Biochemist: The target is a CRM domain-containing protein from Gammaproteobacteria: MALEDRQKRALKAQAHALKPVVIIGHKGLHPNLIDEIRSALDHHELIKVKVPGGKDTMMQMIEEILTATGAELIQRIGGIATIYLQNPKRNRADQT

The starting nanobody, numbered sequentially along its chain, is: QVQLVESGGGSVQAGGSLRLSCAASGSVPSIRSYGWFRQAPGKEREGVAALRNNGTWVYYANSVKGRFTVSLDNAKNTVYLQMNSLKPEDTALYYCAALVLTKSDDDGTVLTRYWGQGTQVTVSA

Folding the sequences together gives this model.
Amino acid sequence: MALEDRQKRALKAQAHALKPVVIIGHKGLHPNLIDEIRSALDHHELIKVKVPGGKDTMMQMIEEILTATGAELIQRIGGIATIYLQNPKRNRADQT
Amino acid sequence: QVQLVESGGGSVQAGGSLRLSCAASGSVPSIRSYGWFRQAPGKEREGVAALRNNGTWVYYANSVKGRFTVSLDNAKNTVYLQMNSLKPEDTALYYCAALVLTKSDDDGTVLTRYWGQGTQVTVSA
């Protein structure tokens, strides 16, 4: 099952004011960084990640992140990837 | 829209092998990568293996490296997971997933994930 378009639009709007919670440096995407991203998704569900490199390298890292975490790419603009993973344990009241 | 249908699950004794298949249909040219995920009872879903549609990138979870092999037959739009040396802890519902490029312009890229229904793998001691 995939997110519906109205859900994606709402997530984009929520993400507008967010700052990146994870910045991927020259070391690239290592296992500790994946754990960090997973923890951030567990806490926030919707996060921004700053991803280095040219477009192809950047997209490869994003795809690896999404595969390792189960998240989706809501939007990538430049080096900023907005990713989402629903946490069923969270009460939805915090997302209004 | 993309539809994914898994098959090949079943029961096997520890040390055995199974091969899972996942056939994709619909907007197949927009698929960027395929992945396998699994969920054991009481645990969260975890990524197992994945590859790009052109085979240039492959991912494996540490728990399955050396035992599992993911592959893609682009002519059949079918991704496979060869599972060897199976252990009881590999028991789970295995899901095929696809990341689909649903929007791309200079600064706006969206990847949407589609899931299959899952196929059960049970490994007895």
């Amino acid at each position: 099952m995939a997110l519906e378009d109205r859900q994606k639009r709402a997530l984009k709007a929520q993400a507008h004011a967010l700052k990146p919670v994870v910045i991927i440096g020259h070391k690239g995407l290592h296992p500790n960084l994946i754990d960090e991203i997973r923890s951030a998704l567990d806490h926030h569900e919707l996060i921004k990640v700053k991803v280095p490199g040219g477009k192809d390298t950047m997209m490869q890292m994003i795809e690896e992140i999404l595969t390792a975490t189960g998240a989706e790419l809501i939007q990538r603009i430049g080096g900023i990837a907005t990713i989402y993973l629903q946490n069923p344990k969270r009460n939805r009241a915090d997302q209004t | 829209q993309v539809q994914l249908v898994e098959s090949g699950g079943g029961s096997v004794q520890a040390g055995g092998s199974l091969r899972l298949s996942c056939a994709a249909s619909g907007s197949v040219p927009s698929i960027r990568s395929y992945g396998w995920f699994r969920q054991a009872p009481g645990k969260e879903r975890e990524g197992v293996a994945a590859l790009r549609n052109n085979g240039t990138w492959v991912y494996y979870a540490n728990s399955v490296k050396g035992r599992f092999t993911v592959s893609l037959d682009n002519a059949k739009n079918t991704v496979y997971l060869q599972m060897n040396s199976l252990k009881p802890e590999d028991t789970a519902l295995y899901y095929c997933a696809a990341l689909v490029l649903t929007k791309s312009d200079d600064d706006g890229t969206v990847l949407t994930r589609y899931w299959g229904q899952g196929t059960q793998v049970t490994v007895s001691a």

How does it sit?

Structural biologist: CDR1, CDR2 and nearby framework residues meet the target helix carrying Glu63 and Thr67, while CDR3 lies along the target strand from Glu72 to Arg76. All structures and binding effects here are computed, and none has been measured.

Biochemist: Is binding preserved, improved or reduced following Leu99Gly in CDR3?

Structural biologist: Greatly reduced, by prediction. Leucine rests against the target's Leu66, and glycine may remove that hydrophobic support. The variant has no reliable pose, so its contacts are unknown.

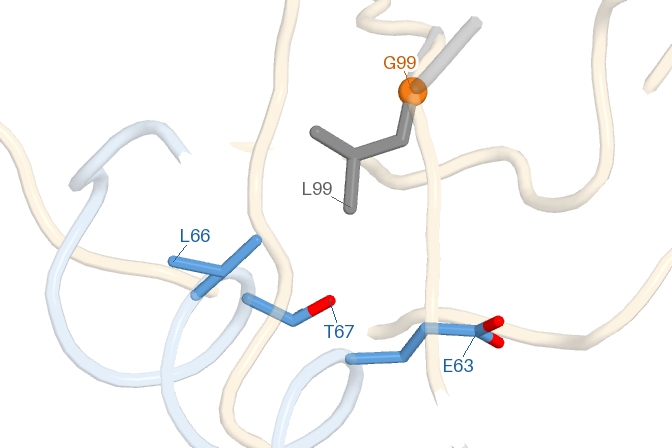
Leu99Gly overlaid on the earlier pose near target Glu63, Leu66 and Thr67, with the old side chain gray, the new residue orange and the target blue. Only one of the repeated predictions is pictured each time, with dashes for its possible hydrogen bonds; the text counts only contacts that most of the models share.

Biochemist: True or false: Arg32Met in CDR1 weakens binding.

Structural biologist: False; predicted binding barely shifts. Methionine loses arginine's salt bridge to the target's Glu63 but still lies against it, so that bridge looks dispensable. We keep the starting design.

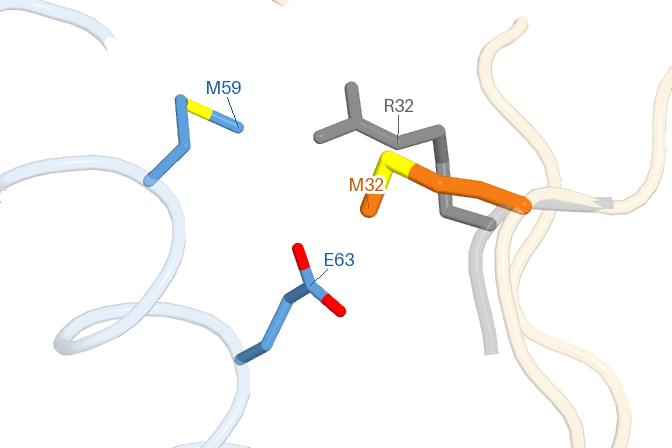
Arg32Met beside target Met59 and Glu63.

Biochemist: If we make Trp57Phe in CDR2, do we lose affinity?

Structural biologist: No, we are predicted to gain it, and this becomes the incumbent. Tryptophan covers the target's Gln60, Glu63 and Glu64, hydrogen-bonding to Glu64. Phenylalanine sits on Glu64 and Thr67, and the binder's Ser33 gains a hydrogen bond to Thr67. The smaller ring may fit the helix better.

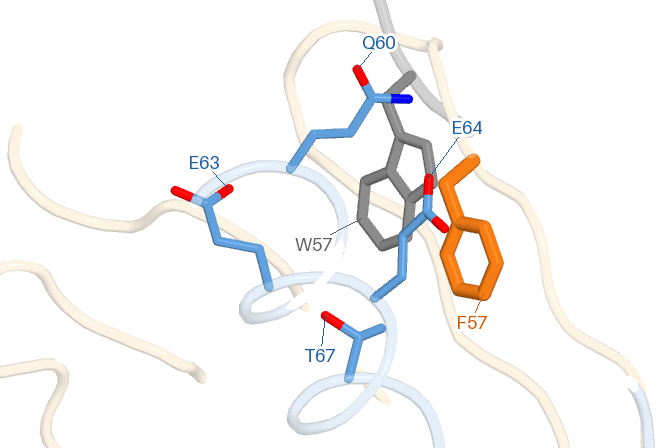
Trp57Phe with target Gln60, Glu63, Glu64 and Thr67.

Biochemist: What does Thr109Ser in CDR3 do to binding?

Structural biologist: It reduces it in the model. Threonine nestles against the target's Met59 and Leu73 and hydrogen-bonds to Arg76. Serine loses those bonds and only grazes the hydrophobic pair, suggesting that threonine's methyl group seats the loop.

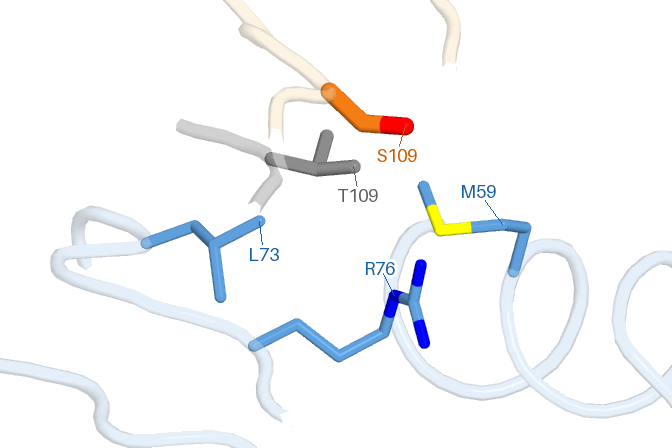
Thr109Ser with target Met59, Leu73 and Arg76.

Biochemist: True or false: Tyr34Met in CDR1 makes a weaker binder.

Structural biologist: False, it is predicted to be stronger and becomes the incumbent. Tyrosine only brushes the target's Thr67 and methionine makes no lasting target contact, so the contacts don't explain the gain.

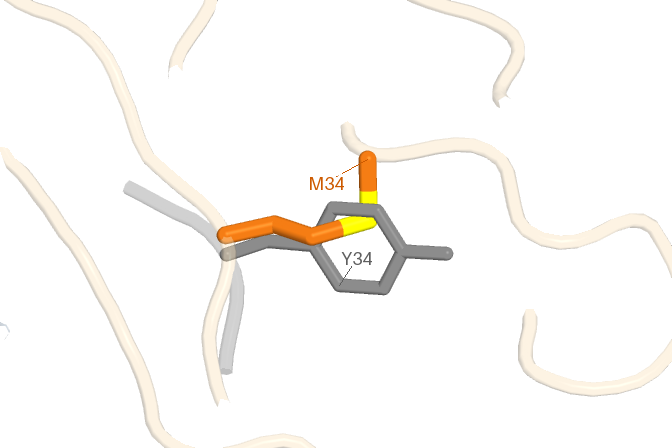
Tyr34Met, with no target residue close enough to draw.

Biochemist: Does Thr109Asp cost us affinity?

Structural biologist: Yes, predicted affinity falls sharply. Aspartate gains salt bridges to the target's Lys55 and Arg76, but leaves Leu73, and the binder's Leu111 loses its backbone hydrogen bond there. Like serine, it probably fits this hydrophobic spot less well than threonine.

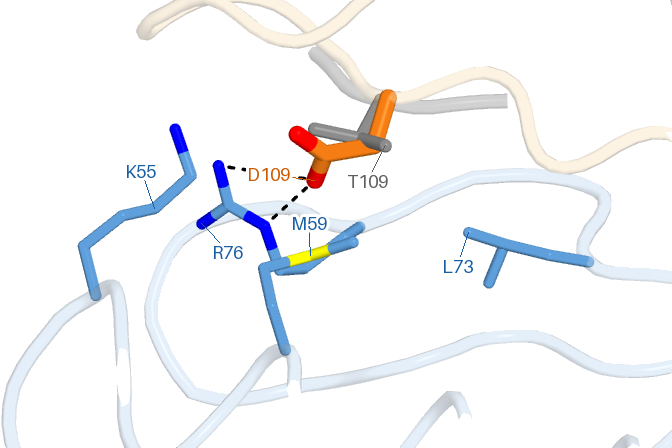
Thr109Asp with target Lys55, Met59, Leu73 and Arg76.

Biochemist: Is binding preserved, improved or reduced with Asn54Asp in CDR2?

Structural biologist: Much reduced, the model says. Neither residue steadily touches the target, although CDR3 loses hydrogen bonds to the target's Leu73 and Lys8. Repulsion from the acidic helix is possible, but no direct contact shows it.

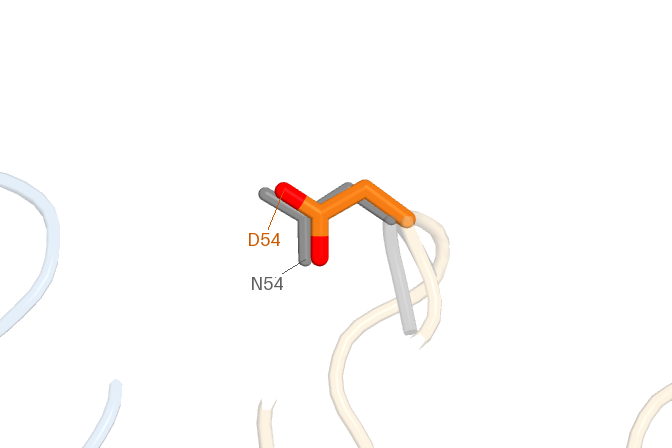
Asn54Asp with the old binder overlaid on the new pose and no target residue within drawing range.

Biochemist: True or false: Leu111Ile in CDR3 weakens binding.

Structural biologist: True, it is predicted to be far weaker. Both isomers contact the target's Leu66 and Leu73, but isoleucine loses the backbone hydrogen bond to Leu73, and the next three binder residues lose contacts too. Branching close to the backbone may push this stretch out of line.

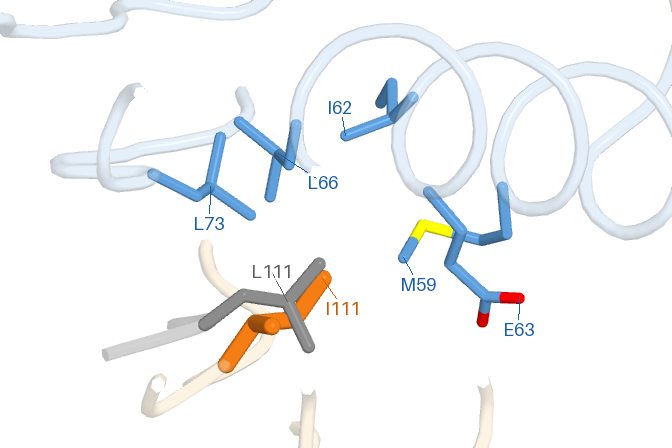
Leu111Ile among target Met59, Ile62, Glu63, Leu66 and Leu73.

Biochemist: If we make Phe57Asn, do we lose affinity?

Structural biologist: Yes, a great deal, by prediction. The ring's contacts with the target's Glu64 and Thr67 vanish, and asparagine finds no replacement. It is probably too small and polar to cover that surface.

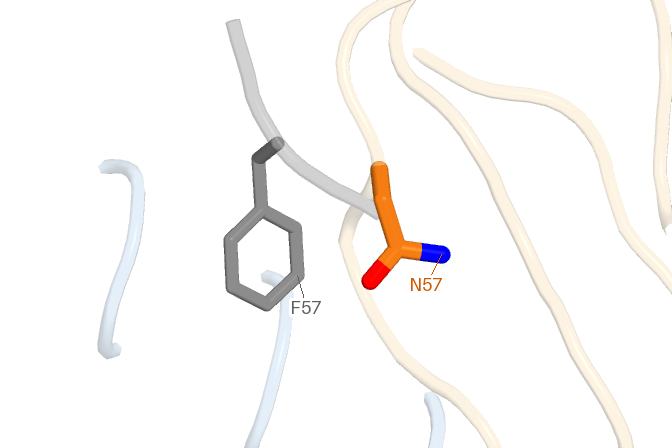
Phe57Asn with the old binder overlaid on the new pose and no target residue near enough to show.

Biochemist: How does binding respond to Ser104Asp in CDR3?

Structural biologist: It improves in the prediction, giving a new incumbent. Serine has no stable partner, whereas aspartate forms a salt bridge with the target's Lys55, and the binder's Leu111 adds contact with target Met59. Here the charge seems to come without sacrificing a hydrophobic contact.

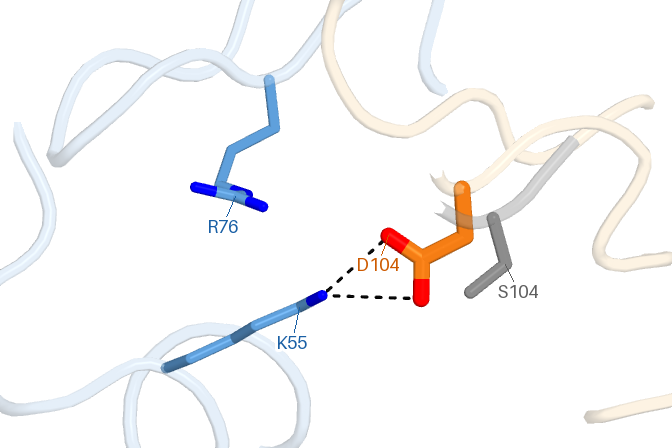
Ser104Asp with target Lys55 and Arg76.

Biochemist: True or false: Leu99Ser makes a weaker binder.

Structural biologist: True, far weaker in the model. Contact with the target's Leu66 disappears, the pose moves, and the binder's Ser33 lets go of target Thr67. Together with glycine, this suggests the position needs hydrophobic bulk.

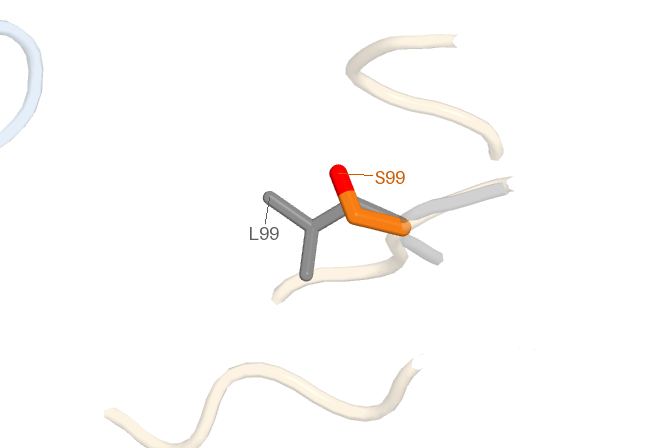
Leu99Ser with the old binder overlaid on the new pose and no target residue close enough to draw.

Biochemist: Do we lose affinity with Phe57Thr?

Structural biologist: Yes, predicted affinity falls. Threonine keeps neither of the ring's contacts with the target's Glu64 and Thr67, and the binder's Ser33 also loses its hold. As with asparagine, a short side chain seems unable to replace the ring.

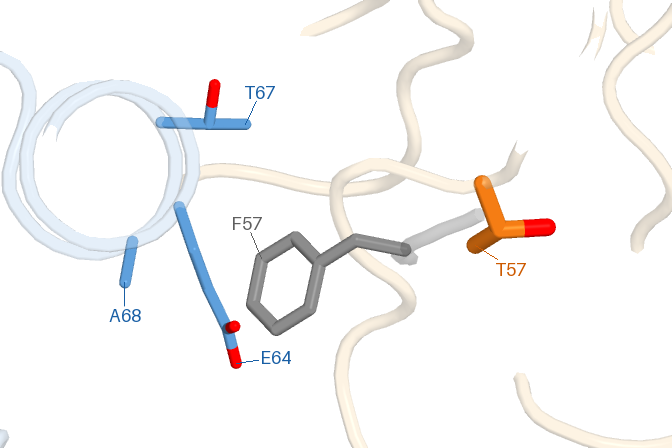
Phe57Thr near target Glu64, Thr67 and Ala68.

Biochemist: Is binding preserved, improved or reduced following Arg113Met in CDR3?

Structural biologist: Sharply reduced, by prediction. Arginine hydrogen-bonds to the target backbone at Leu66, Gly70 and Ala71, where the helix ends, and lies against Glu72. Methionine cannot donate those bonds and only skims the surface, which probably explains why the binder shifts.

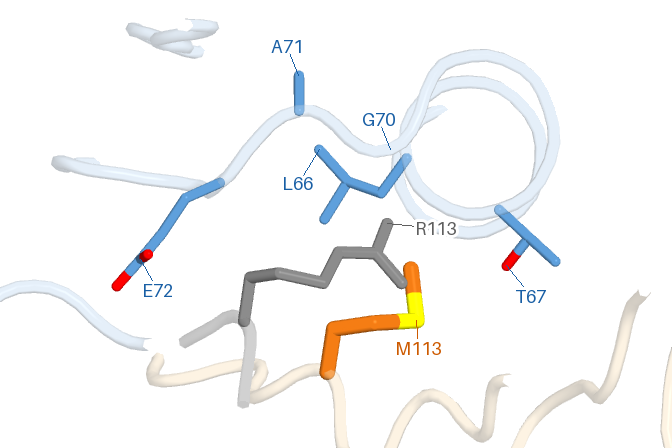
Arg113Met with target Leu66, Thr67, Gly70, Ala71 and Glu72.

Biochemist: True or false: Ser33Gly in CDR1 weakens binding.

Structural biologist: True, modelled binding is much weaker. Serine touches and hydrogen-bonds to the target's Thr67, which glycine hardly reaches, and the pose changes. The hydroxyl may anchor CDR1, though added flexibility could also matter.

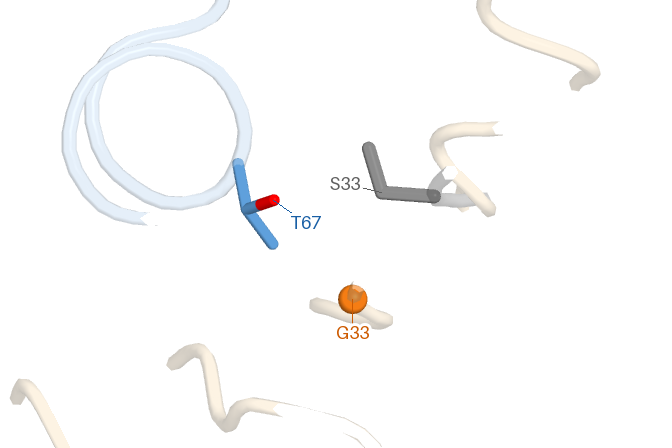
Ser33Gly beside target Thr67.

Biochemist: If we make Tyr114Ser in CDR3, do we lose affinity?

Structural biologist: Yes, a large loss is predicted. Tyrosine leans on the target's Ala2, while serine has no steady contact, and the binder's Asp107 loses a backbone hydrogen bond to target Gln75. The ring may also brace CDR3.

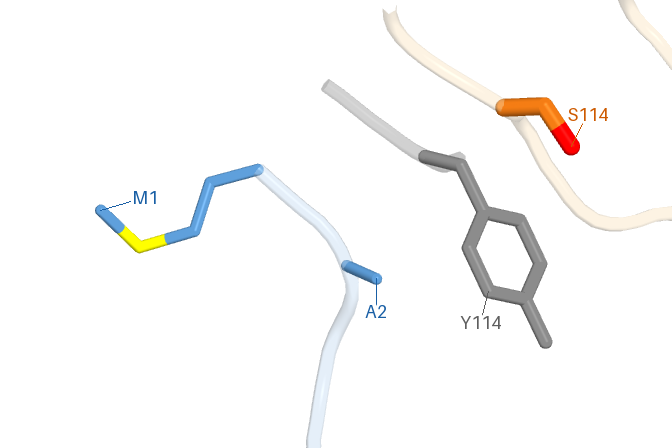
Tyr114Ser near target Met1 and Ala2.

Biochemist: What happens to binding with Thr112Lys in CDR3?

Structural biologist: It is predicted to drop steeply. Threonine hydrogen-bonds to the target's Lys8. Lysine makes no lasting contact, plausibly because it swaps a hydrogen-bond acceptor for a like charge.

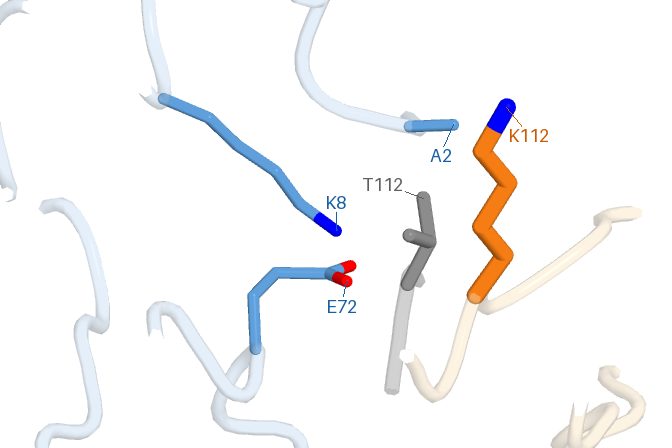
Thr112Lys with target Ala2, Lys8 and Glu72.

Biochemist: Which design is best overall?

Structural biologist: The incumbent, Tyr34Met + Trp57Phe + Ser104Asp, has a confidently modelled interface and is predicted to bind far better than the start.

Its sequence is: QVQLVESGGGSVQAGGSLRLSCAASGSVPSIRSMGWFRQAPGKEREGVAALRNNGTFVYYANSVKGRFTVSLDNAKNTVYLQMNSLKPEDTALYYCAALVLTKDDDDGTVLTRYWGQGTQVTVSA

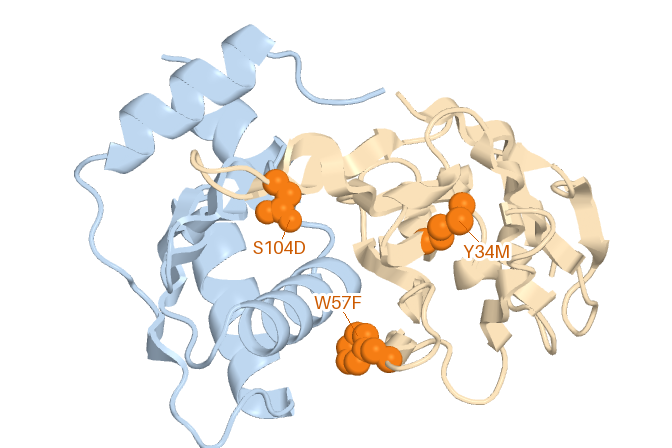
The final complex, with the target pale blue, the binder pale orange and side chains that differ from the start as orange spheres.

Biochemist: So what does this target want from a binder?

Structural biologist: The predictions favor hydrophobic coverage of its Met59, Leu66 and Leu73 by the binder's Leu99, Thr109 and Leu111, with backbone pairing along the target strand. Against the helix, they favor phenylalanine at binder position 57 and a small hydroxyl at 33. The binder's Arg113 bonds to the helix end, Tyr114 covers target Ala2, and Thr112 and Asp104 meet target Lys8 and Lys55. Methionine is preferred to tyrosine at 34, for unclear reasons.

They argue against shrinking binder residues 33, 99, 109 or 114, removing the ring at 57, or placing isoleucine at 111, methionine at 113, lysine at 112 or aspartate at 54 or 109. A new salt bridge appears to help only when the surrounding packing and backbone bonds survive.